# A minibinder on the surface of a bacterial YdhG-like protein

The binder covered a patch of strands and adjoining loops on its target, a bacterial YdhG-like domain-containing protein. Tyrosines and aliphatic side chains lay across this surface, interspersed with basic residues, and a short run of aspartates bordered it.

Target sequence: MAAGANGDTESVANKTQPTGADVEEFLGTLTDDVTRADCGHLIDLMRAATGEPAAMWGPSIIGFGNRTYRYASGHHGNTALIGFAPRSTALVLYLSLDLDDHRDALQRLGKHRTGKGCLYIKRLADVDESELRALIESSVRAARALSADS

Starting sequence of the 71-residue binder: NASGRRVSKAMNRLPVEFRDQFQELSPKSKKALEEFAERQLKLNPGISDDKLVRKMMLRLKKKLPEWLAQQ

Folding the sequences together gives this model.
């Protein structure tokens, strides 16, 4: 982490920046082989859906693509179109979907939990890959629509 | 309800790092942000989803140090 970057926004913007080179190093820090393999599979799915390479968006978020956003104050930032993070209890997928509009797909998906724009999956073996791929693709389309509006 | 759906939709549009920060908050602090969003909708029912998201980001930015310190 670079000290002093964006000092004026330091408290909020320990700024997430894409750093493609660090993804393999991050994966190497994961001690659980199943988690590491699942991360590799999610990378394949999200890369295919976005056409973008994986990049680290902070210490543990693996993200794909880029869009800008603005605060109400007028300041700007950057974020990934889609991404995920391996956490101790689950893989956290950062989707840009209103998950209430995807109830049938979620019922078919398999074991998961949802919360405020995030999809939580313990193991990819617990879910249907075709349903997951479709959700990822839908999320990328939704995120790109947000970029077109900005 | 309709305001709940608007708040949920706005949460899905938050940048990835903001959603990650939100997930680290206590239930009380999570509720505080959601109540803030609902108040914005009550004060201005015509607010766009984009502007609601921008207000929520600014609120989280301003409150995050306080909310983390309370945990």
């Amino acid at each position: 982490m670079a000290a002093g970057a964006n000092g004026d926004t330091e408290s909020v913007a320990n700024k997430t920046q894409p750093t493609g080179a660090d993804v393999e190093e991050f994966l190497g820090t994961l001690t659980d082989d199943v988690t590491r393999a699942d991360c590799g599979h999610l990378i394949d799915l999200m890369r295919a859906a976005t056409g973008e390479p994986a990049a680290m968006w902070g210490p543990s978020i693996i993200g794909f693509g880029n869009r800008t956003y603005r605060y109400a104050s007028g300041h700007h930032g950057n974020t990934a179109l889609i991404g995920f993070a391996p956490r101790s209890t689950a893989l956290v997928l950062y989707l840009s979907l209103d998950l209430d509009d995807h109830r049938d797909a979620l019922q078919r998906l398999g074991k998961h939990r949802t919360g405020k724009g995030c999809l939580y999956i313990k193991r990819l073996a617990d879910v249907d890959e075709s349903e997951l791929r479709a959700l990822i693709e839908s999320s990328v389309r939704a995120a790109r629509a947000l970029s077109a509006d900005s | 309800n309709a305001s709940g759906r608007r708040v949920s939709k706005a949460m899905n549009r938050l940048p990835v790092e903001f959603r990650d920060q939100f997930q680290e908050l206590s239930p009380k602090s999570k509720k505080a942000l959601e109540e803030f969003a609902e108040r914005q909708l009550k004060l201005n029912p015509g607010i766009s989803d984009d502007k609601l998201v921008r207000k929520m980001m600014l609120r989280l930015k301003k409150k995050l140090p306080e909310w983390l310190a309370q945990q």

Binder helix 2 lay against the target's Ile61, Arg87 and Tyr94. Helix 1 met the target loops bearing Leu97 and Lys116, and helix 4 rested along the target segment from Tyr69 to Ser73. Every structure and binding outcome described here was computed rather than measured. Each candidate carried one mutation and was compared with the parent sequence, meaning the best design up to that point.

## Helices 1 and 2 beside the target's charged residues

For phenylalanine 22 to aspartate, predicted binding to the target was far lower. In binder helix 2, Phe22 had rested against the target's Lys116, whereas the candidate could not be placed reliably on the target. Although an acid might seem a natural partner for lysine, much of a lysine side chain is hydrocarbon, and the result suggested that nonpolar cover mattered more here.

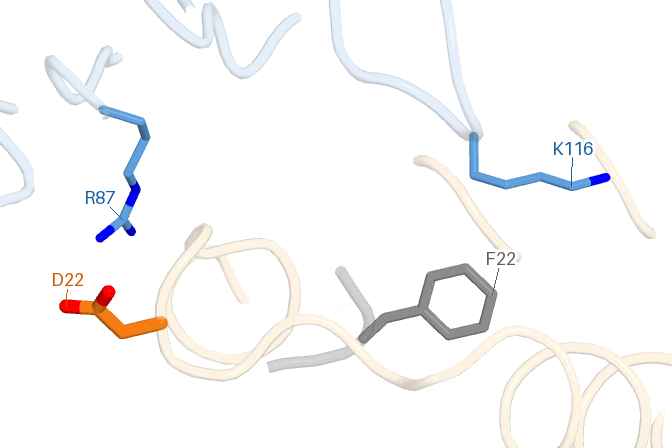
Phenylalanine 22 to aspartate, overlaid on the parent's pose, with the old side chain gray, the new one orange, and target Arg87 and Lys116 blue. In every panel, a dashed line is a polar contact in that particular model; the text counts only contacts that most of the models share.

The mutation modelled next was lysine 9 to arginine, and it appeared to enhance binding. Lys9, in binder helix 1, had no consistent partner, but arginine lay against the target's Asp98 and formed a salt bridge with it. Since the charge was unchanged, the gain probably came from the reach and hydrogen-bonding geometry of the guanidinium group. Arg9 entered the parent sequence.

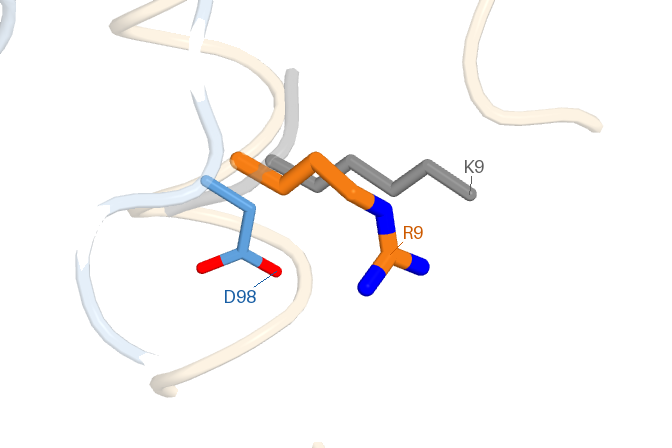
Lysine 9 to arginine, shown with target Asp98.

With aspartate 20 changed to proline, the binder was predicted to hold the target much more loosely. From helix 2, Asp20 had touched the target's Ile61, paired with its Arg87 and hydrogen-bonded to its Tyr94. The candidate had no dependable binding mode. Proline could supply neither polar interaction and may also have distorted the helix.

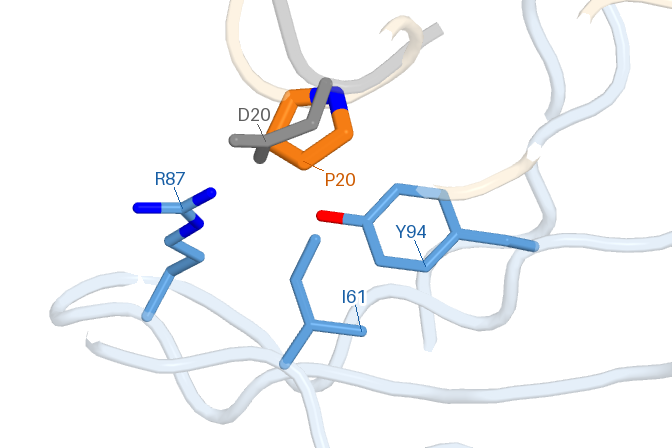
Aspartate 20 to proline, shown with target Ile61, Arg87 and Tyr94.

## The surfaces around target Tyr71 and Tyr94

The computed change in binding for arginine 54 to isoleucine was a large decrease. Arg54, in binder helix 4, had lain along the target's Arg70, Tyr71 and Ala72, with its positive charge close to that of Arg70. Isoleucine removed that like-charge pairing, yet no convincing complex emerged. A short, branched hydrocarbon apparently could not replace what the long polar side chain had provided.

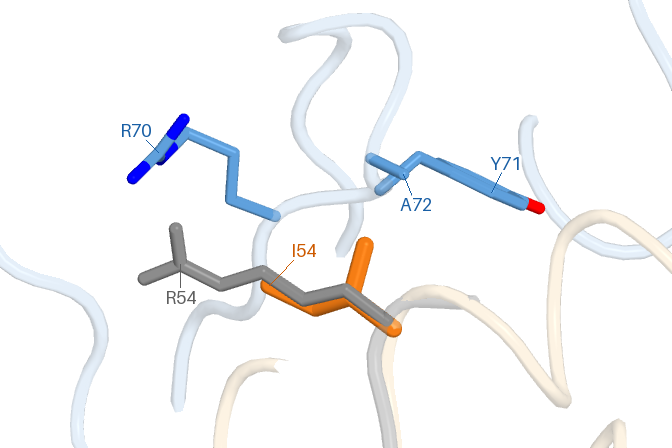
Arginine 54 to isoleucine, overlaid on the parent's pose beside target Arg70, Tyr71 and Ala72.

Arginine 19 to tyrosine was predicted to be strongly affinity-reducing. Arg19 had reached from binder helix 2 to the target's Tyr94 and Gly117, hydrogen-bonding to the target backbone at Leu95 and Gly117. With tyrosine, the binder's placement became uncertain. A rigid ring with one hydroxyl was probably unable to span backbone groups as a flexible arginine could.

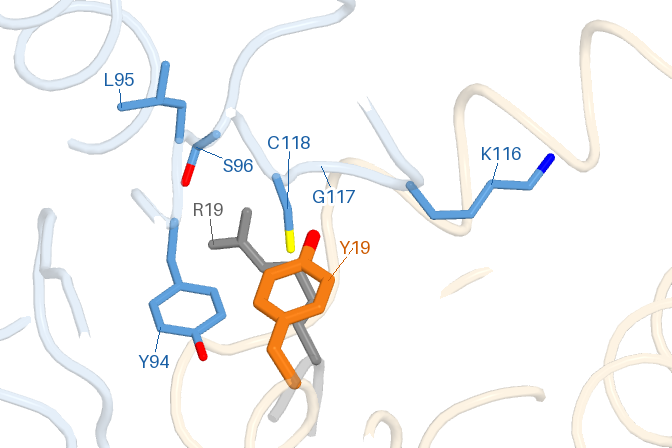
Arginine 19 to tyrosine, shown with target Tyr94 to Ser96 and Lys116 to Cys118.

For arginine 54 to tryptophan, modelled binding was far lower. An indole might in principle have stacked on the target's Tyr71, which the arginine had touched along with target Arg70 and Ala72. The candidate's position was too uncertain to assign new contacts, however, and aromatic bulk alone seemed a poor substitute on helix 4.

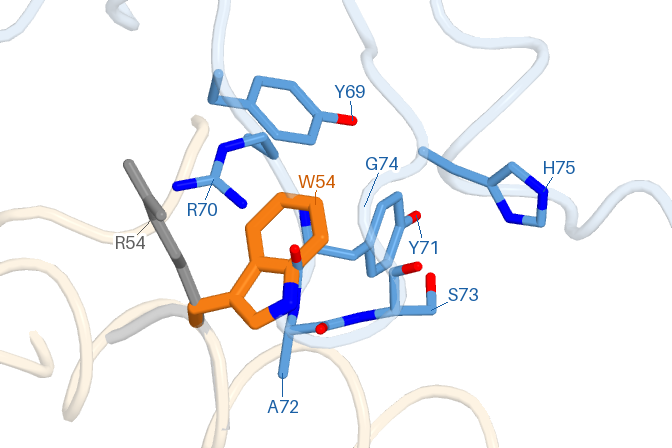
Arginine 54 to tryptophan, overlaid on the parent's pose along target Tyr69 to His75.

When aspartate 20 to isoleucine was modelled, it appeared to impair binding severely, leaving no well-defined complex. Isoleucine could have suited the target's Ile61, but it offered nothing for the aspartate's polar bonds to target Arg87 and Tyr94. Because helices tolerate isoleucine much better than proline, the loss of those bonds became the likelier common explanation.

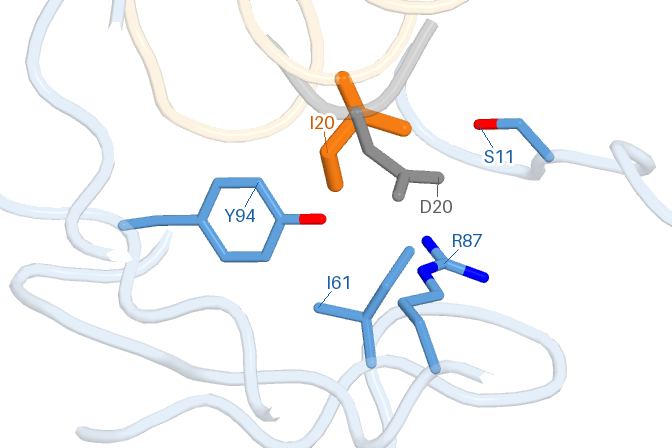
Aspartate 20 to isoleucine, shown with target Ser11, Ile61, Arg87 and Tyr94.

As for glutamate 17 to serine, the binder was expected to grip the target more loosely. Glu17, early in binder helix 2, had touched the target's Thr16 and hydrogen-bonded to its Thr79. Serine gave up these contacts and met target Lys15 instead, presumably because it was too short to reach the threonines.

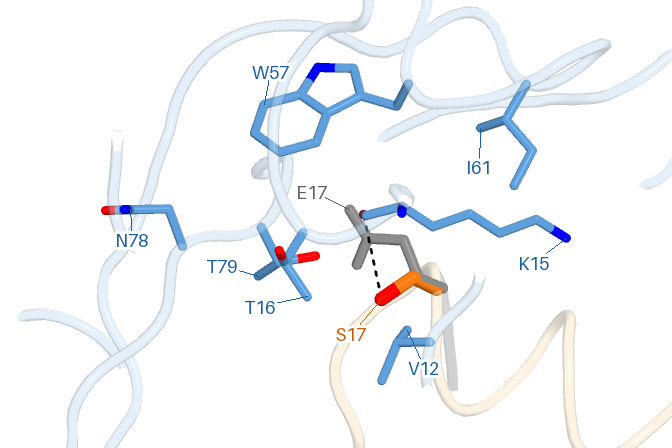
Glutamate 17 to serine, among target residues including Lys15, Thr16 and Thr79.

The predicted change in binding for arginine 54 to glutamate was a large increase. Glutamate kept contact with the target's Tyr71 and settled against its Ser73, hydrogen-bonding to both side chain and backbone, while the like charge near target Arg70 disappeared. Isoleucine and tryptophan had also removed that charge, so the negative charge and new hydrogen bonds probably made the difference. Elsewhere, binder Glu24 gained a salt bridge to target Arg87, and binder Phe18 left target Tyr69 and Tyr71. Glu54 joined Arg9 in the parent sequence.

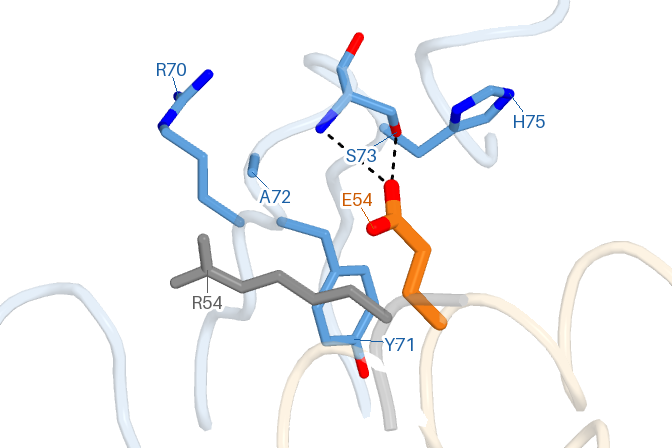
Arginine 54 to glutamate, shown with target Arg70, Tyr71, Ala72, Ser73 and His75.

Arginine 19 to glutamate was computed to reduce affinity greatly. Glutamate still touched the target's Tyr94, but the hydrogen bonds to the target backbone at Leu95 and Gly117 vanished, and binder Phe22 and Gln23 lost their hold on target Lys116. Backbone carbonyls need hydrogen-bond donors, so a carboxylate was probably mismatched with this site.

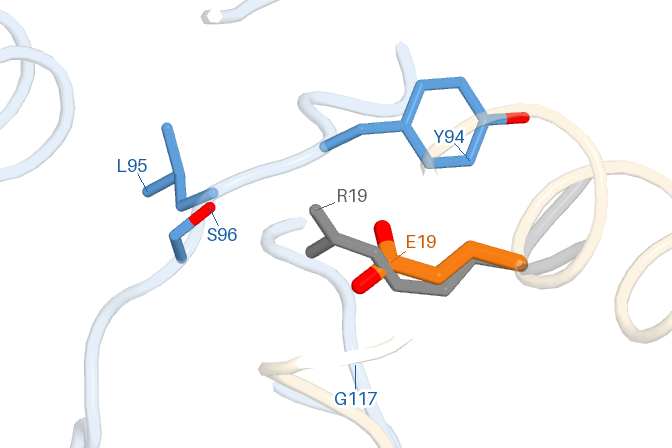
Arginine 19 to glutamate, shown with target Tyr94, Leu95, Ser96 and Gly117.

## Helix 1 against target Leu146 and Lys116

For arginine 13 to alanine, predicted binding was lower. Like arginine, alanine touched the target's Leu146 and kept a backbone hydrogen bond to its Arg67, so the local contacts did not explain the decline. Neighbouring interactions shifted, and binder Arg9 no longer lay closely against target Asp98.

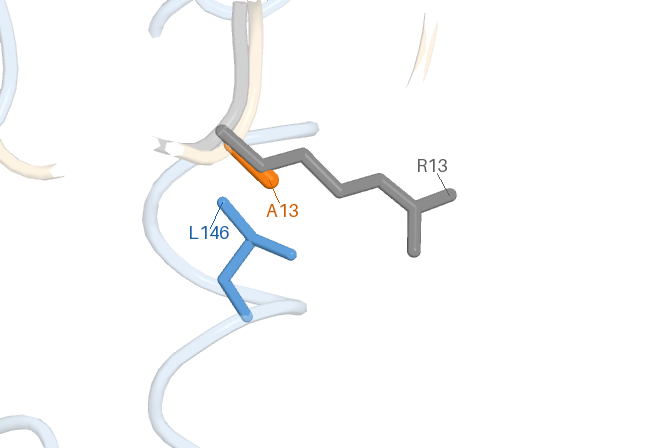
Arginine 13 to alanine, shown with target Leu146.

Modelled at the same position, arginine 13 to serine appeared to impair binding greatly. The backbone hydrogen bond to the target's Arg67 survived, but the contact with its Leu146 did not. Taken with alanine, this suggested that the hydrocarbon stem of arginine supplied useful nonpolar surface, which a methyl group replaced in part and a small polar side chain replaced poorly.

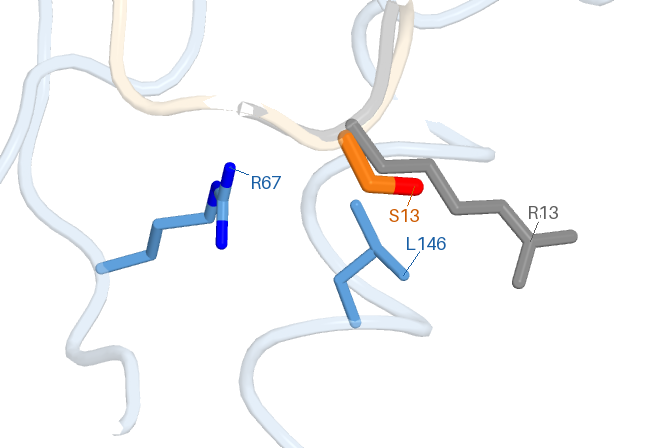
Arginine 13 to serine, shown with target Arg67 and Leu146.

With methionine 11 changed to phenylalanine, the binder was predicted to hold the target more tightly. Both side chains reached from helix 1 to the target's Lys116, and no contacts changed elsewhere. The gain may have reflected a flatter, more rigid surface against the lysine's methylene groups. Phe11 was carried forward with Arg9 and Glu54.

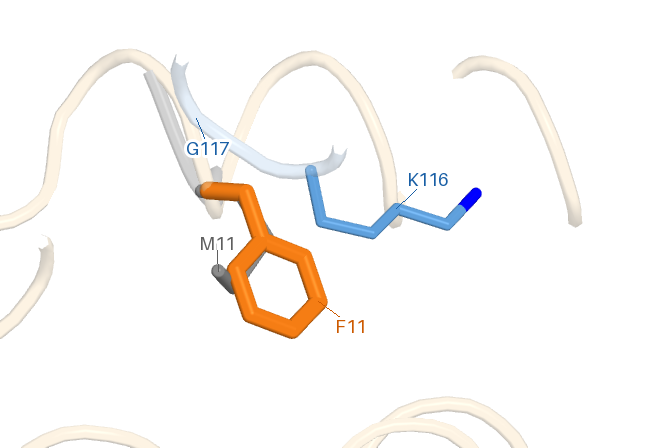
Methionine 11 to phenylalanine, shown with target Lys116 and Gly117.

## The target loops bearing Ser73 and Gly117

The computed change in binding for glutamate 54 to tryptophan was a decrease. Tryptophan lay against the target's Tyr71, Ser73 and His75, but lacked the glutamate's hydrogen bonds to Ser73. Binder Leu58 also lost target His75, and binder Lys61 lost its hydrogen bond to target Asn14. Unlike the earlier tryptophan candidate, this one had a defined interface, but its packing apparently did not repay the polar losses.

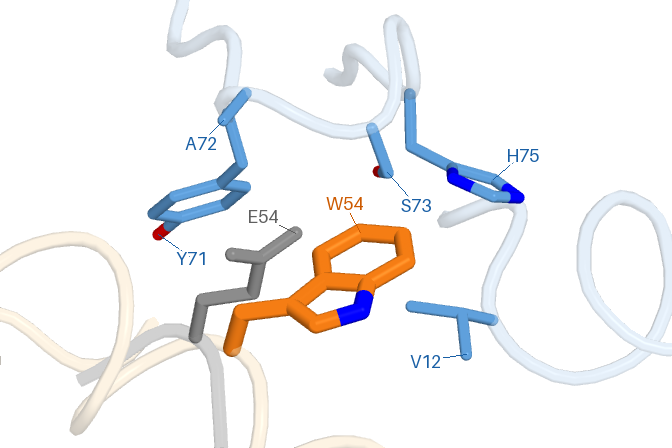
Glutamate 54 to tryptophan, among target residues including Tyr71, Ser73 and His75.

Phenylalanine 11 to tyrosine was predicted to be roughly affinity-neutral. The ring stayed against the target's Lys116, which gained a salt bridge with binder Glu34 and lost a backbone hydrogen bond with binder Gln23. The aromatic face seemed to be what mattered, with the hydroxyl merely tolerated. The parent sequence kept phenylalanine.

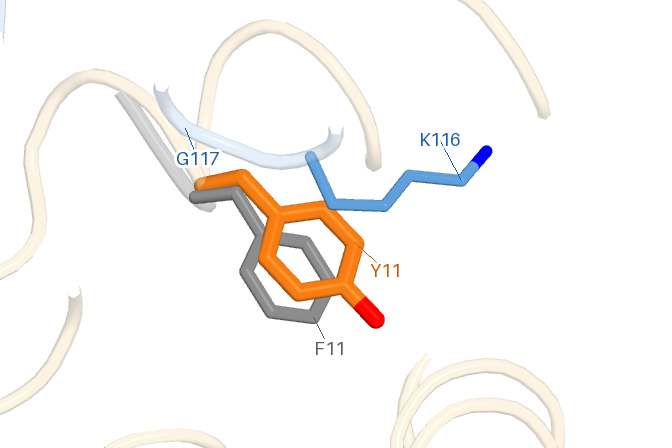
Phenylalanine 11 to tyrosine, shown with target Lys116 and Gly117.

For arginine 19 to glutamine, modelled binding was lower. Glutamine preserved the packing against the target's Tyr94 and Gly117, but not the hydrogen bonds to the backbone of its Leu95 and Gly117. An amide can donate such bonds, so the shorter side chain probably lacked the reach. Its neutrality and modest size may explain why it cost less than glutamate or tyrosine had.

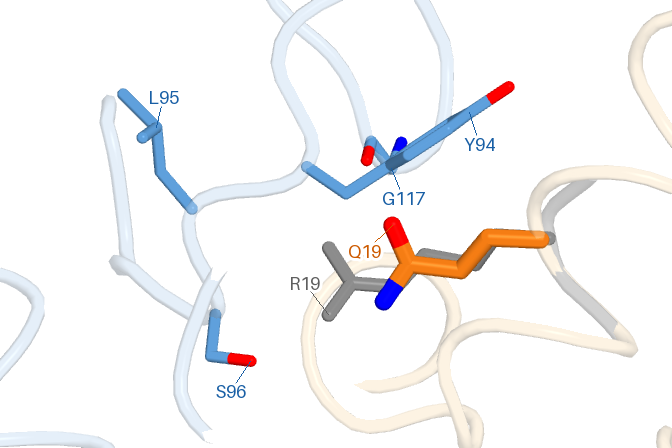
Arginine 19 to glutamine, shown with target Tyr94, Leu95, Ser96 and Gly117.

## Nonpolar contacts with the target's strands

When valine 16 to tyrosine was modelled, it appeared to weaken binding severely. Val16, at the start of binder helix 2, had fitted against the target's Ile61 and Tyr94. Tyrosine left Ile61, reached target Ala80, Leu81 and Ile82, and added hydrogen bonds, including to target Ser96. However, binder Arg9 lost its salt bridge to target Asp98, and binder Asn12 left target Gly117. The larger side chain probably shifted the binder enough to disturb helix 1.

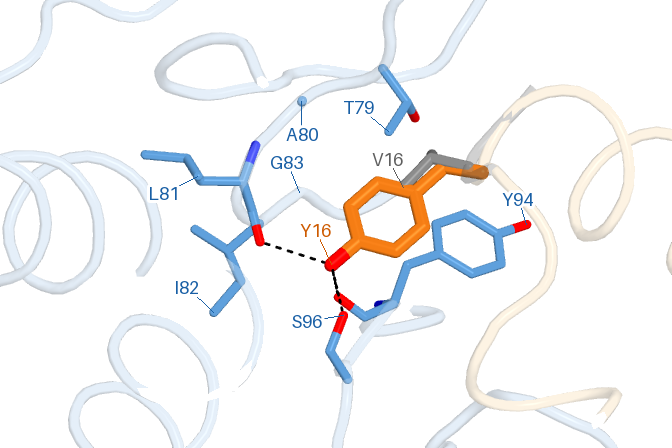
Valine 16 to tyrosine, shown with target Thr79 to Gly83, Tyr94 and Ser96.

As for valine 53 to alanine, the binder was expected to attach more loosely. Val53, in binder helix 4, had pressed against the target's Tyr71, which alanine only grazed. Trimming the side chain probably left the ring less well covered, although distant contacts also lapsed, including the salt bridge from binder Arg9 to target Asp98.

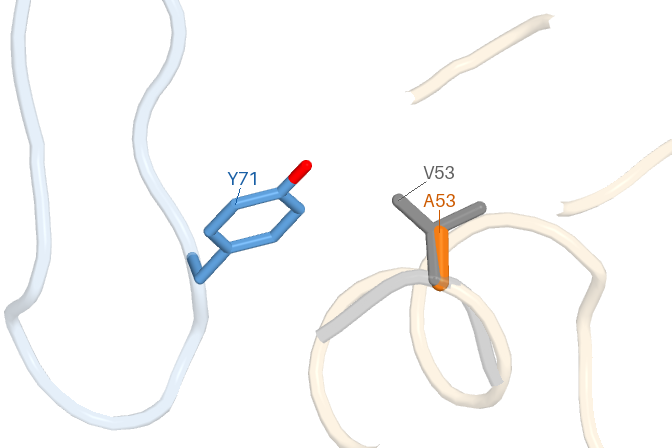
Valine 53 to alanine, shown with target Tyr71.

The predicted change in binding for valine 16 to phenylalanine was a large decrease. Like tyrosine, phenylalanine kept the target's Tyr94 but exchanged its Ile61 for Ala80, Leu81 and Ile82. Binder Arg9, Asn12 and Arg13 again or newly lost target contacts along helix 1. Since the penalty persisted without a hydroxyl, the bulk of the ring was the likely cause.

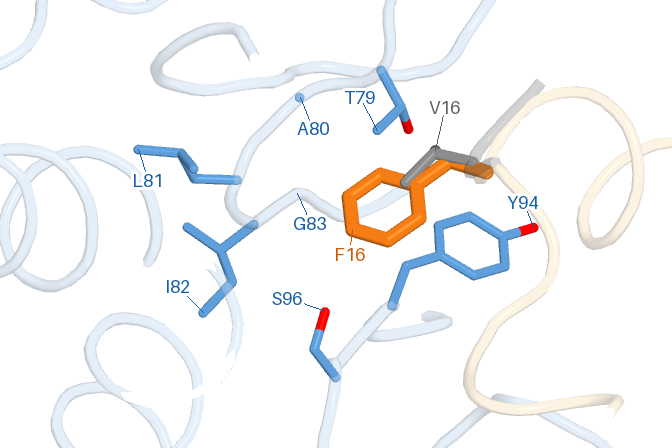
Valine 16 to phenylalanine, shown with target Thr79 to Gly83, Tyr94 and Ser96.

## The interface as a whole

The best design combined lysine 9 to arginine, methionine 11 to phenylalanine and arginine 54 to glutamate. Its interface was modelled with confidence, and its predicted binding was far better than that of the starting design.

Final binder sequence: NASGRRVSRAFNRLPVEFRDQFQELSPKSKKALEEFAERQLKLNPGISDDKLVEKMMLRLKKKLPEWLAQQ

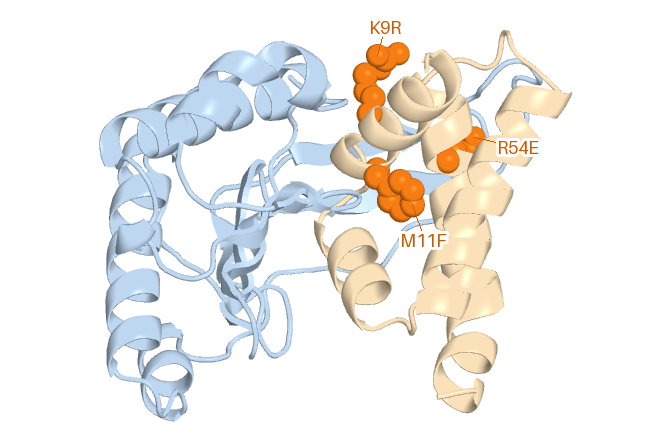
The final complex, with the target pale blue, the binder pale orange, and side chains that differ from the start as orange spheres.

The predictions favored a closely fitted helix 2. They called for a compact valine at binder position 16, against target Ile61 and Tyr94, and an arginine at 19 to donate hydrogen bonds to the target backbone. Aspartate at binder position 20 suited target Arg87 and Tyr94, while glutamate at 17 reached target Thr16.

Around this centre, the models preferred aromatic rings at binder positions 11 and 22 against target Lys116, arginine at 9 opposite target Asp98, and the long arginine at 13 beside target Leu146. On helix 4 they favored valine at 53 against target Tyr71, and glutamate at 54 to accept hydrogen bonds from target Ser73.

The predictions disfavored aromatic bulk at binder position 16, shorter side chains at 13, 17 and 53, an acid at 22, and a basic or hydrophobic residue at 54, as well as every replacement tried at 19 and 20. On this surface, added packing did not appear to compensate for the loss of well-placed polar interactions.